Client: My target is the SH2 domain of tyrosine-protein kinase abl-1 from Caenorhabditis elegans: WYHGKISRSDSEAILGSGITGSFLVRESETSIGQYTISVRHDGRVFHYRINVDNTEKMFITQEVKFRTLGELVHHHSVHADGLICLLMYPA

My starting binder is an antibody Fv: VH: QVQLQQSGPRLVRPSQTLSLTCAISGDSISSFFVIWNWIRQSPSRGLEWLGYTFIFFGVRNDYAVSVKSRITVNPDTSRNQFTLQLNSVTPEDTALYYCARVKNAHYFDYWGQGTLVTVSS VL: QSALTQPASVSGSPGQSITISCTGTSSDVRIILLLSWYQQHPDKAPKVLLYYATRRPSGVSSRFSGSKSGNTASLTISGLQAEDQADYHCSSTLIFNRRVFGGGTKLTVL

Here is the predicted structure of the unmutated complex.
Amino acid sequence: WYHGKISRSDSEAILGSGITGSFLVRESETSIGQYTISVRHDGRVFHYRINVDNTEKMFITQEVKFRTLGELVHHHSVHADGLICLLMYPA
Amino acid sequence: QVQLQQSGPRLVRPSQTLSLTCAISGDSISSFFVIWNWIRQSPSRGLEWLGYTFIFFGVRNDYAVSVKSRITVNPDTSRNQFTLQLNSVTPEDTALYYCARVKNAHYFDYWGQGTLVTVSS
Amino acid sequence: QSALTQPASVSGSPGQSITISCTGTSSDVRIILLLSWYQQHPDKAPKVLLYYATRRPSGVSSRFSGSKSGNTASLTISGLQAEDQADYHCSSTLIFNRRVFGGGTKLTVL
């Protein structure tokens, strides 16, 4: 489910034949060190920047922060918390 | 360093169940970032992906359509290994069987040593 | 449903460049995007040469390069050497992380 540096358009191609809840994590090509979740919902792909605070915690929303990308993905597989849907099917 | 060590019988009779094991060292069967696969190779069919297992909120499996009715792939977290069971084998299941890891959905980066399984009476 | 088609064999002389094609037959657009190439010598497991059609893992010679156009990916081996004689496989990822392999290509170095 982690694809490294791929473009937004490539992520949409990878998810284009998926189902709702199909997702991947990618690194931004233009913003070094920034990660994005791309997730398919109802035939469309949505993109969410993974924010990092000054203590190196990762989050989608300020209310819930994680030490690692794996913990963030784990949480959002059971709680949408700012995402359009759950992260259900690793692409 | 990741190593995949295969074990299991090399001769199986028709209609029996083929069972193989892939033991993992240098990584965990429960790793969030990896998918564990079985692949076989024969002169007539080349490389053929059979199925996978991985842990993502429970066990996740999928299998090739050609074997889906006969195959089971199971993780064993206590022994850090995964197994292949292929039921009701025929001579067409004679092949060299590999286990292999995919990390980050890119490519097969580590392969087991291979197990040649012959199905004959 | 084999979704990937390769030529059965190719040959070349030492020092030449050769190209092996892998063509997708599926309507799934990711079949070329997620394509990987493997080299397999006799009695050995396959070894990855390229992933994402064109990217080379650390430790793989720059003599191996990849390209893609439309529904076809290509592996090019430049400066052909005797040790390049092997089987070459393409593979890709379909929906739900299902994997598929091409039929394989035997490279003969003349």
């Amino acid at each position: 489910w982690y694809h490294g540096k791929i473009s937004r358009s490539d992520s949409e191609a990878i998810l284009g034949s998926g189902i709702t809840g199909s997702f991947l994590v990618r690194e931004s090509e233009t913003s070094i060190g920034q990660y994005t979740i791309s997730v398919r919902h109802d035939g469309r792909v949505f993109h969410y920047r993974i924010n990092v605070d000054n203590t190196e915690k990762m989050f989608i929303t300020q209310e819930v922060k994680f030490r690692t990308l794996g913990e963030l993905v784990h949480h959002h597989s059971v709680h949408a918390d700012g995402l359009i849907c759950l992260l259900m099917y690793p692409a | 360093q990741v190593q995949l060590q295969q074990s299991g019988p090399r001769l199986v009779r028709p209609s029996q169940t083929l069972s193989l094991t892939c033991a993992i060292s240098g990584d965990s069967i429960s790793s969030f970032f990896v998918i564990w696969n079985w692949i076989r190779q024969s002169p007539s069919r080349g490389l053929e992906w059979l199925g996978y297992t991985f842990i993502f909120f429970g066990v996740r499996n999928d299998y090739a359509v050609s074997v889906k009715s006969r195959i089971t792939v199971n993780p064993d977290t206590s022994r850090n290994q995964f197994t292949l069971q292929l039921n009701s084998v025929t001579p067409e299941d004679t092949a060299l069987y590999y286990c292999a890891r995919v990390k980050n959905a890119h490519y097969f980066d580590y392969w087991g040593q291979g197990t040649l399984v012959t199905v004959s009476s | 449903q084999s979704a990937l088609t390769q030529p059965a064999s190719v040959s070349g002389s030492p020092g030449q460049s050769i190209t092996i094609s892998c063509t997708g037959t599926s309507s799934d657009v990711r079949i070329i995007l997620l394509l990987s190439w493997y080299q397999q010598h006799p009695d050995k497991a396959p070894k990855v040469l390229l992933y994402y059609a064109t990217r080379r893992p650390s430790g793989v010679s720059s003599r191996f390069s990849g390209s893609k156009s439309g529904n076809t990916a290509s592996l090019t081996i430049s400066g052909l050497q005797a040790e390049d004689q092997a089987d070459y496989h393409c593979s890709s990822t379909l929906i739900f992380n299902r994997r598929v392999f091409g039929g394989g290509t035997k490279l003969t170095v003349l």

How does it sit on the target?

Consultant: It finds no reliable placement. Every structure and binding outcome here is computed, and none is measured. Numbering runs sequentially along each chain, and residues marked heavy or light belong to the binder.

Client: Is heavy A105G likely to harm binding?

Consultant: Yes, it is predicted to be harmful. The swap takes a methyl group out of CDR-H3, and glycine may make that loop more flexible. Neither version settles on the target, though, so there are no contacts to explain the loss.

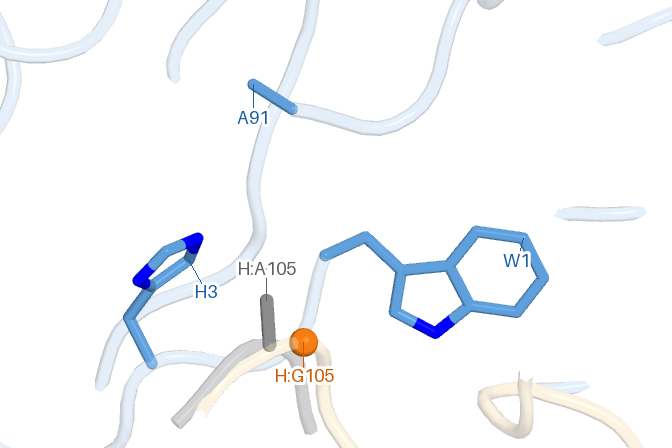
Heavy A105G beside target W1, H3 and A91, with the old side chain gray, the new one orange and target residues blue. In every panel, a dashed line is a polar contact in that particular model; only those that persist from model to model count as bonds in the text.

Client: Does light R55W bring stronger binding than the starting design has?

Consultant: No, predicted binding weakens. A flexible, positively charged side chain in CDR-L2 becomes a bulky aromatic one. The placement remains uncertain, and so does the cause.

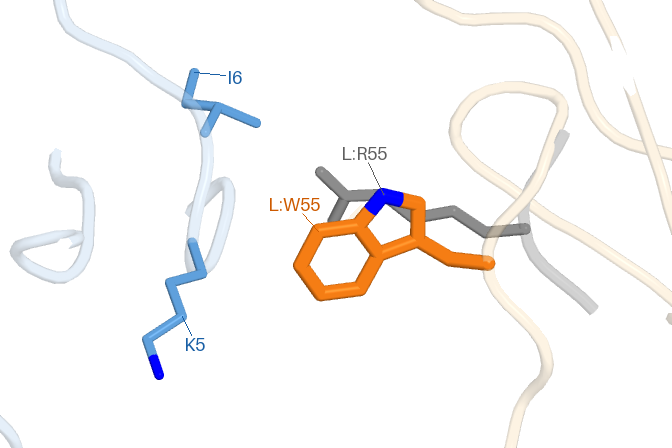
Light R55W with target K5 and I6.

Client: So if I introduce heavy V102T + A105G, does binding go down?

Consultant: Yes, it is expected to drop. This design pairs the CDR-H3 glycine with a polar threonine of about valine's size, and still gives no dependable interface to interpret. The starting sequence remains the working design.

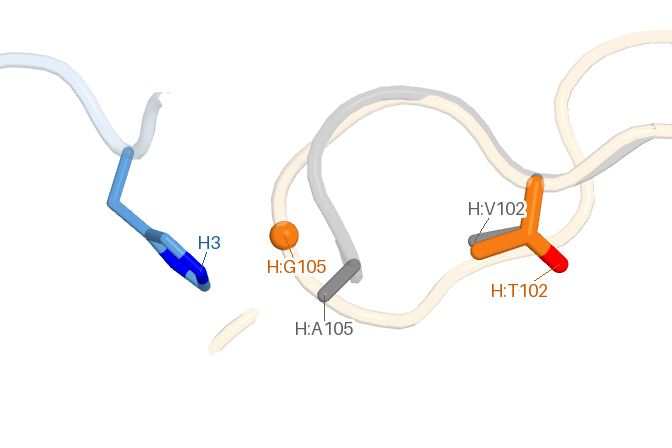
Heavy V102T + A105G with target H3, the old binder laid onto the new pose.

Client: Could heavy F32L + heavy F108L + light N97Y give the binder a tighter hold?

Consultant: Yes, the modelled hold is tighter, and this becomes the working design. A defined pose now appears. Heavy L32 in CDR-H1 hydrogen-bonds through its backbone to target W1 and rests against target G70. Light Y97 in CDR-L3 bonds to the backbone of target W1 and A91 and lies against target P90 and A91. Heavy L108 in CDR-H3 makes no lasting contact. Tyrosine plausibly offers reach and a packing surface that asparagine lacks, but the swaps arrive together, so none earns the credit alone.

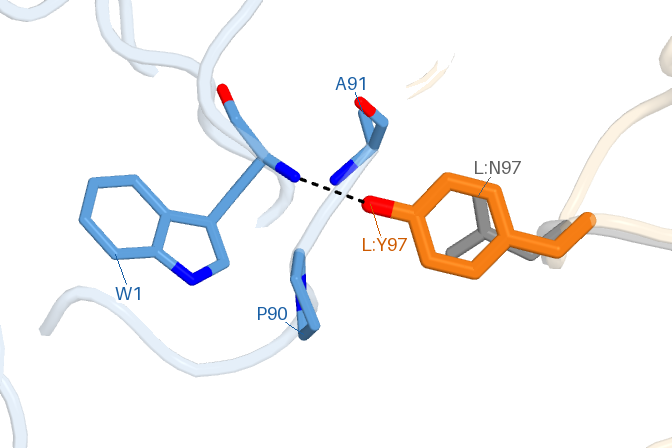
Light N97Y with target W1, P90 and A91.

Client: Is light I95L likely to be harmful?

Consultant: Yes, the prediction is unfavorable. Light I95 in CDR-L3 sits against target S17, and with leucine the binder's placement becomes uncertain again. The side chains are equal in size, which suggests that where they branch matters.

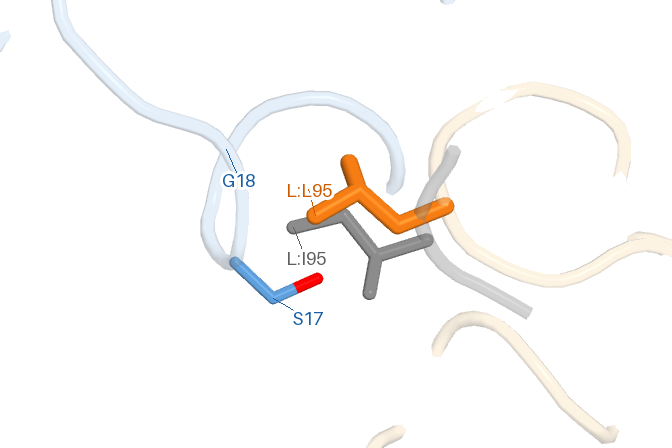
Light I95L with target S17 and G18.

Client: Does heavy S31N + F54M bind more strongly than the working design?

Consultant: Yes, predicted binding is far stronger, and both swaps carry forward. Heavy position 31 in CDR-H1 has no stable contact before or after. In CDR-H2, heavy F54 lies against target P90, whereas methionine only grazes target W1.

The gains come elsewhere: heavy R60 hydrogen-bonds to the backbone of target M88, light D28 bonds to target S17, and light I95 meets target G18. Replacing a rigid ring with a flexible chain may let both chains seat better, although an indirect effect of the asparagine is also possible.

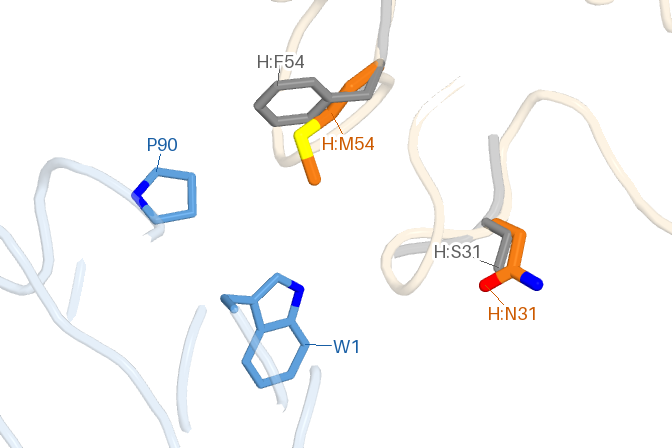
Heavy S31N + F54M with target W1 and P90.

Client: If I introduce heavy L32F + G58P + H106Y, does binding go down?

Consultant: Yes, computed binding drops. Heavy F32 keeps leucine's contacts with target W1 and adds target G70. Heavy Y106 in CDR-H3 keeps histidine's bond to the backbone of target H3 and adds packing there. Heavy position 58 in CDR-H2 has no steady contact either way.

However, heavy F57 loses target V73, and light Y52 loses its hydrogen bond to target H3. Proline might distort the loop next to heavy F57, but its effect is not isolated.

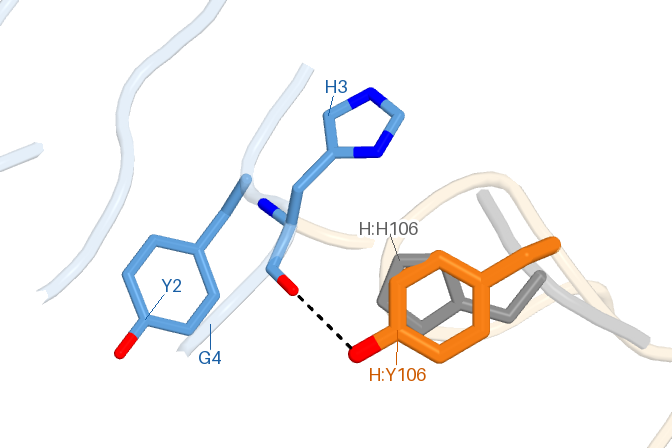
Heavy H106Y with target Y2, H3 and G4.

Client: Could heavy M54W + heavy F56L + light V29L tighten the hold?

Consultant: No, the predicted hold stays similar, so the working design stands. Heavy W54 covers target W1 and P90, where methionine only brushes W1. Shrinking heavy F56, also in CDR-H2, keeps target W1 and P90 but gives up F23 and V73. Light position 29 in CDR-L1 touches target A13 either way.

Elsewhere, heavy R60 loses its bond to target M88, light L33 leaves target D10, and heavy H106 shifts its bond from the backbone of target H3 to the side chain. Gains and losses may roughly cancel.

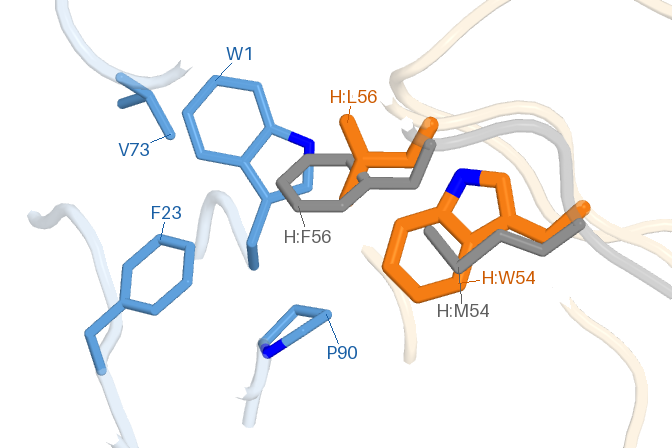
Heavy M54W + F56L with target W1, F23, V73 and P90.

Client: Is light R30G likely to harm binding?

Consultant: No, it is predicted to help, and it joins the working design. In CDR-L1, light R30 leans on target I14, while glycine just skims target A13. Light I95 gains packing against target S17, but light D28 loses its bond to that serine, light V29 leaves target A13, and heavy H106 loses its bond to the backbone of target H3.

The contacts alone don't explain the improvement. Removing a long, charged side chain may let the loop sit more comfortably beside this target helix.

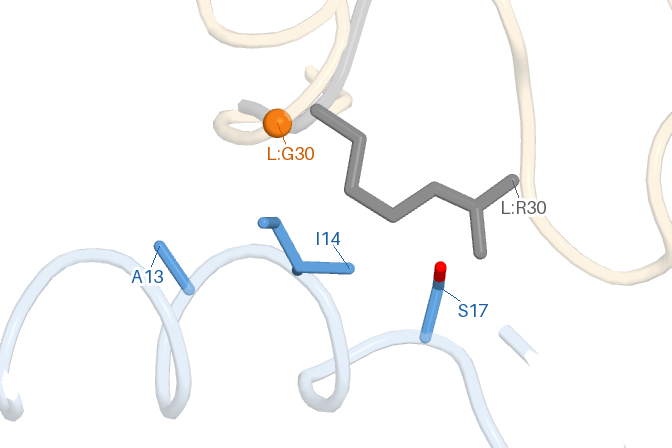
Light R30G with target A13, I14 and S17.

Client: Does light F96E bring stronger binding?

Consultant: No, modelled binding weakens sharply. Light F96 in CDR-L3 nestles against target I19 and Y89, while glutamate finds no lasting partner. A charged carboxylate probably suits that hydrophobic patch poorly. The losses spread, too: heavy L32 stops packing against target W1, heavy F57 against target V73, and light I95 against target G18.

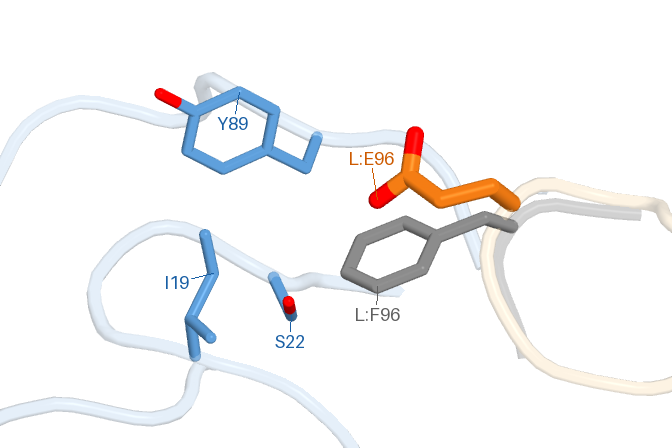
Light F96E with target I19, S22 and Y89.

Client: So if I introduce light I95L into the current working design, does binding go down?

Consultant: Yes, it is predicted to drop here too. Leucine touches target S17 and G18 just as isoleucine does, and light Y52 and Y97 even gain bonds to the backbone of target H3 and A91, respectively. Those contacts don't account for the loss, but leucine now fares worse in two backgrounds, suggesting a preference for isoleucine's shape.

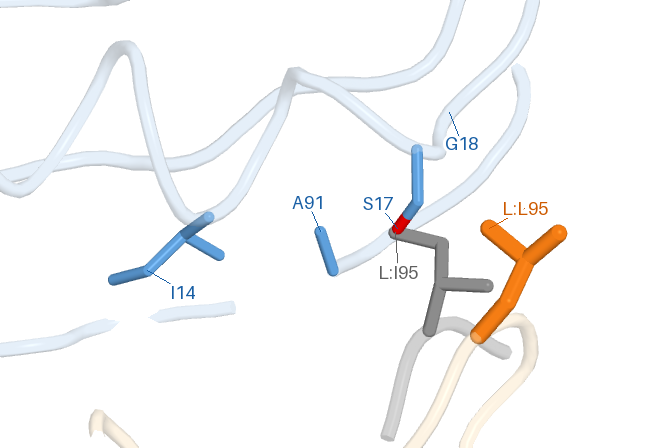
Light I95L with target I14, S17, G18 and A91.

Client: Could heavy F56Y + light Y52V give a tighter hold?

Consultant: No, the expected hold is much looser. Heavy Y56 retains phenylalanine's contacts with target W1, F23, V73 and P90, but brings a hydroxyl into largely nonpolar surroundings. In CDR-L2, light V52 loses tyrosine's hydrogen bond to target H3 and its packing against target I6. Either swap could be responsible.

Packing also disappears between heavy L32 and target W1, and between light F96 and target I19. New contacts from heavy H106 to the backbone of target H3, and from light I95 and Y97 to target A91, evidently don't compensate.

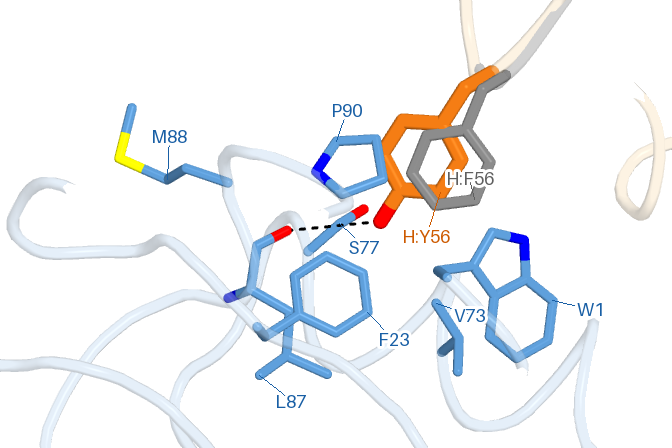
Heavy F56Y with target W1, F23, V73, P90 and nearby residues.

Client: Is heavy F57Y likely to be harmful?

Consultant: Yes, the prediction points to harm. Heavy F57 in CDR-H2 lies against V73 and H74 on a target helix. Tyrosine keeps target H74 and hydrogen-bonds to the backbone of target G70, but loses V73. Satisfying the hydroxyl may pull the ring away from more valuable hydrophobic packing.

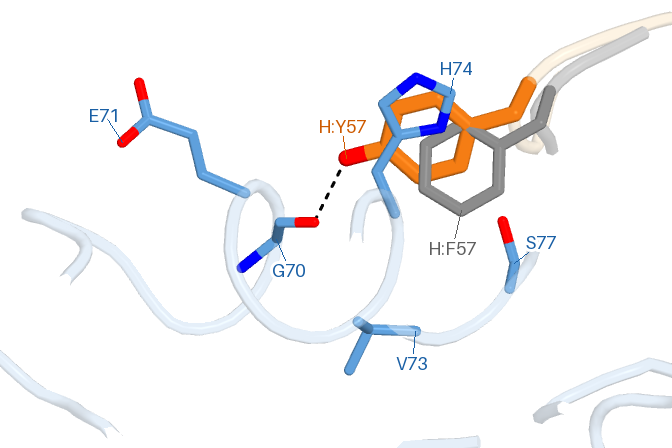
Heavy F57Y with target G70, E71, V73, H74 and S77.

Client: Does heavy F57Q + light I95T + light Y97V bind more strongly than the working design?

Consultant: No, predicted binding is far weaker, and the binder no longer has a trustworthy pose. In the working design, heavy F57 meets target V73 and H74, light I95 meets target S17 and G18, and light Y97 spans target W1, P90 and A91. The first two swaps put polar groups at packing positions, and the third removes a ring and its hydrogen-bonding hydroxyl. Their individual costs can't be separated.

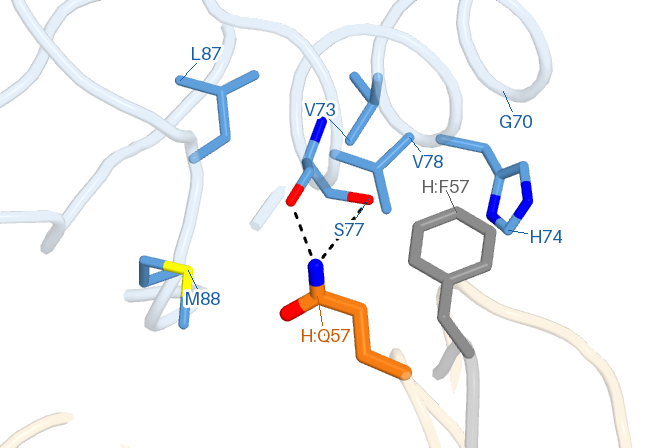
Heavy F57Q with target G70, V73, H74, S77 and nearby residues.

Client: If I introduce light I95R, does binding go down?

Consultant: Yes, it drops in the prediction. Arginine trades isoleucine's packing against target S17 and G18 for a hydrogen bond to that serine's backbone. Light Y52 gains a bond to the backbone of target H3, while heavy L32 loses its packing against target W1. A compact, nonpolar side chain seems to suit this target loop better than a long, charged one.

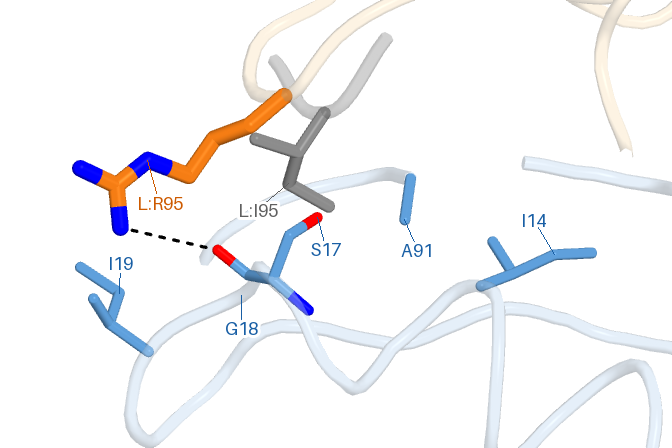
Light I95R with target I14, S17, G18, I19 and A91.

Client: Could heavy F57D tighten the hold?

Consultant: No, the computed hold is far looser. Aspartate gives up the ring's contacts with target V73 and H74 and scarcely reaches target S77, although heavy H106 gains a bond to the backbone of target H3. A short, charged side chain probably cannot cover this helix face, which fits the milder loss with tyrosine, where the ring remains.

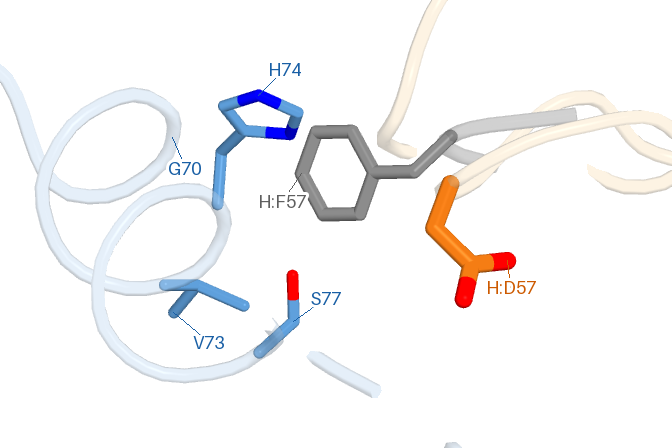
Heavy F57D with target G70, V73, H74 and S77.

Client: Is heavy F33I + light R55N likely to harm binding?

Consultant: Yes, it is expected to hurt. Heavy I33 in CDR-H1 still touches target W1 and Y2, as phenylalanine does. Light N55 loses arginine's hydrogen bond to the backbone of target K5, presumably because it is too short. That lost bond, the missing aromatic ring or both could explain the result.

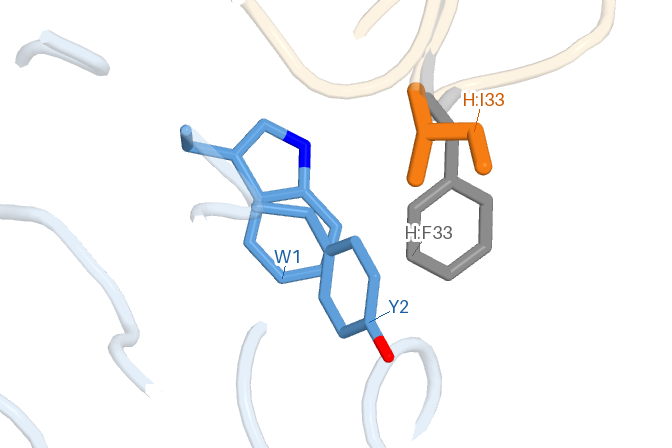
Heavy F33I with target W1 and Y2.

Client: Does heavy L32K + light I95V bring stronger binding?

Consultant: No, predicted binding weakens greatly. Heavy K32 keeps its backbone bond to target W1 but loses leucine's packing there. Light V95, a carbon smaller than isoleucine, keeps target S17 but loses G18. Light Y52 and Y97 gain bonds to the backbone of target H3 and A91, respectively, yet the lost packing appears to matter more. Neither swap can be blamed alone.

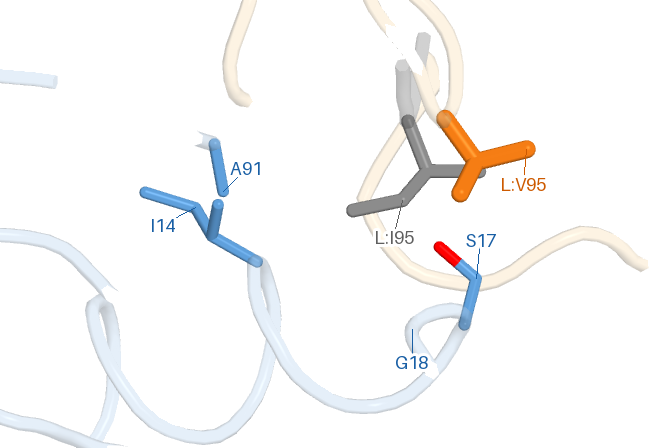
Light I95V with target I14, S17, G18 and A91.

Client: Which design comes out best overall?

Consultant: The one carrying heavy S31N + F32L + F54M + F108L and light R30G + N97Y. It has a confidently modelled interface and is predicted to bind far better than the start.

Its sequence is: VH: QVQLQQSGPRLVRPSQTLSLTCAISGDSISNLFVIWNWIRQSPSRGLEWLGYTMIFFGVRNDYAVSVKSRITVNPDTSRNQFTLQLNSVTPEDTALYYCARVKNAHYLDYWGQGTLVTVSS VL: QSALTQPASVSGSPGQSITISCTGTSSDVGIILLLSWYQQHPDKAPKVLLYYATRRPSGVSSRFSGSKSGNTASLTISGLQAEDQADYHCSSTLIFYRRVFGGGTKLTVL

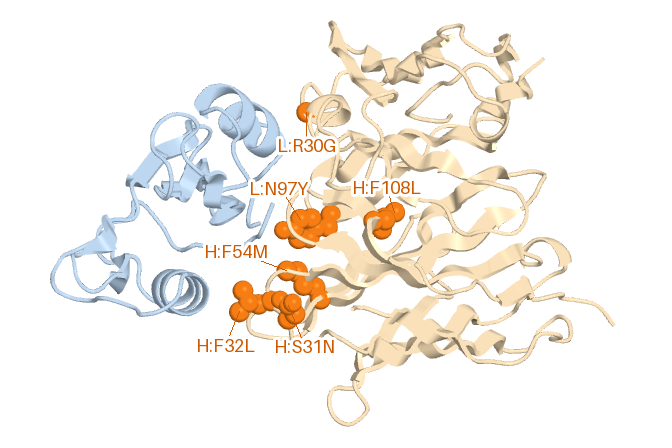
The whole final complex, with the target pale blue, the binder pale orange and side chains that differ from the start as orange spheres.

Client: What does this target want from a binder?

Consultant: The predictions favor well-fitted hydrophobic packing from both chains. Single swaps give the clearest evidence: phenylalanine at heavy 57 against target V73 and H74, phenylalanine at light 96 against target I19 and Y89, and isoleucine at light 95 against target S17 and G18. They also favor glycine over arginine at light 30.

Combined swaps give less certain support to nonpolar heavy L32, F33 and F56 around target W1, with flexible heavy M54 nearby. The same holds for side chains long enough to reach hydrogen-bond partners: light Y97 to the backbone of target W1, light Y52 to target H3, and light R55 to the backbone of target K5. Heavy R60 and H106 add bonds to target M88 and H3.

The predictions disfavor charge at heavy 57, light 95 and light 96, reshaping light I95 even conservatively, and giving up snug packing for an extra hydrogen bond.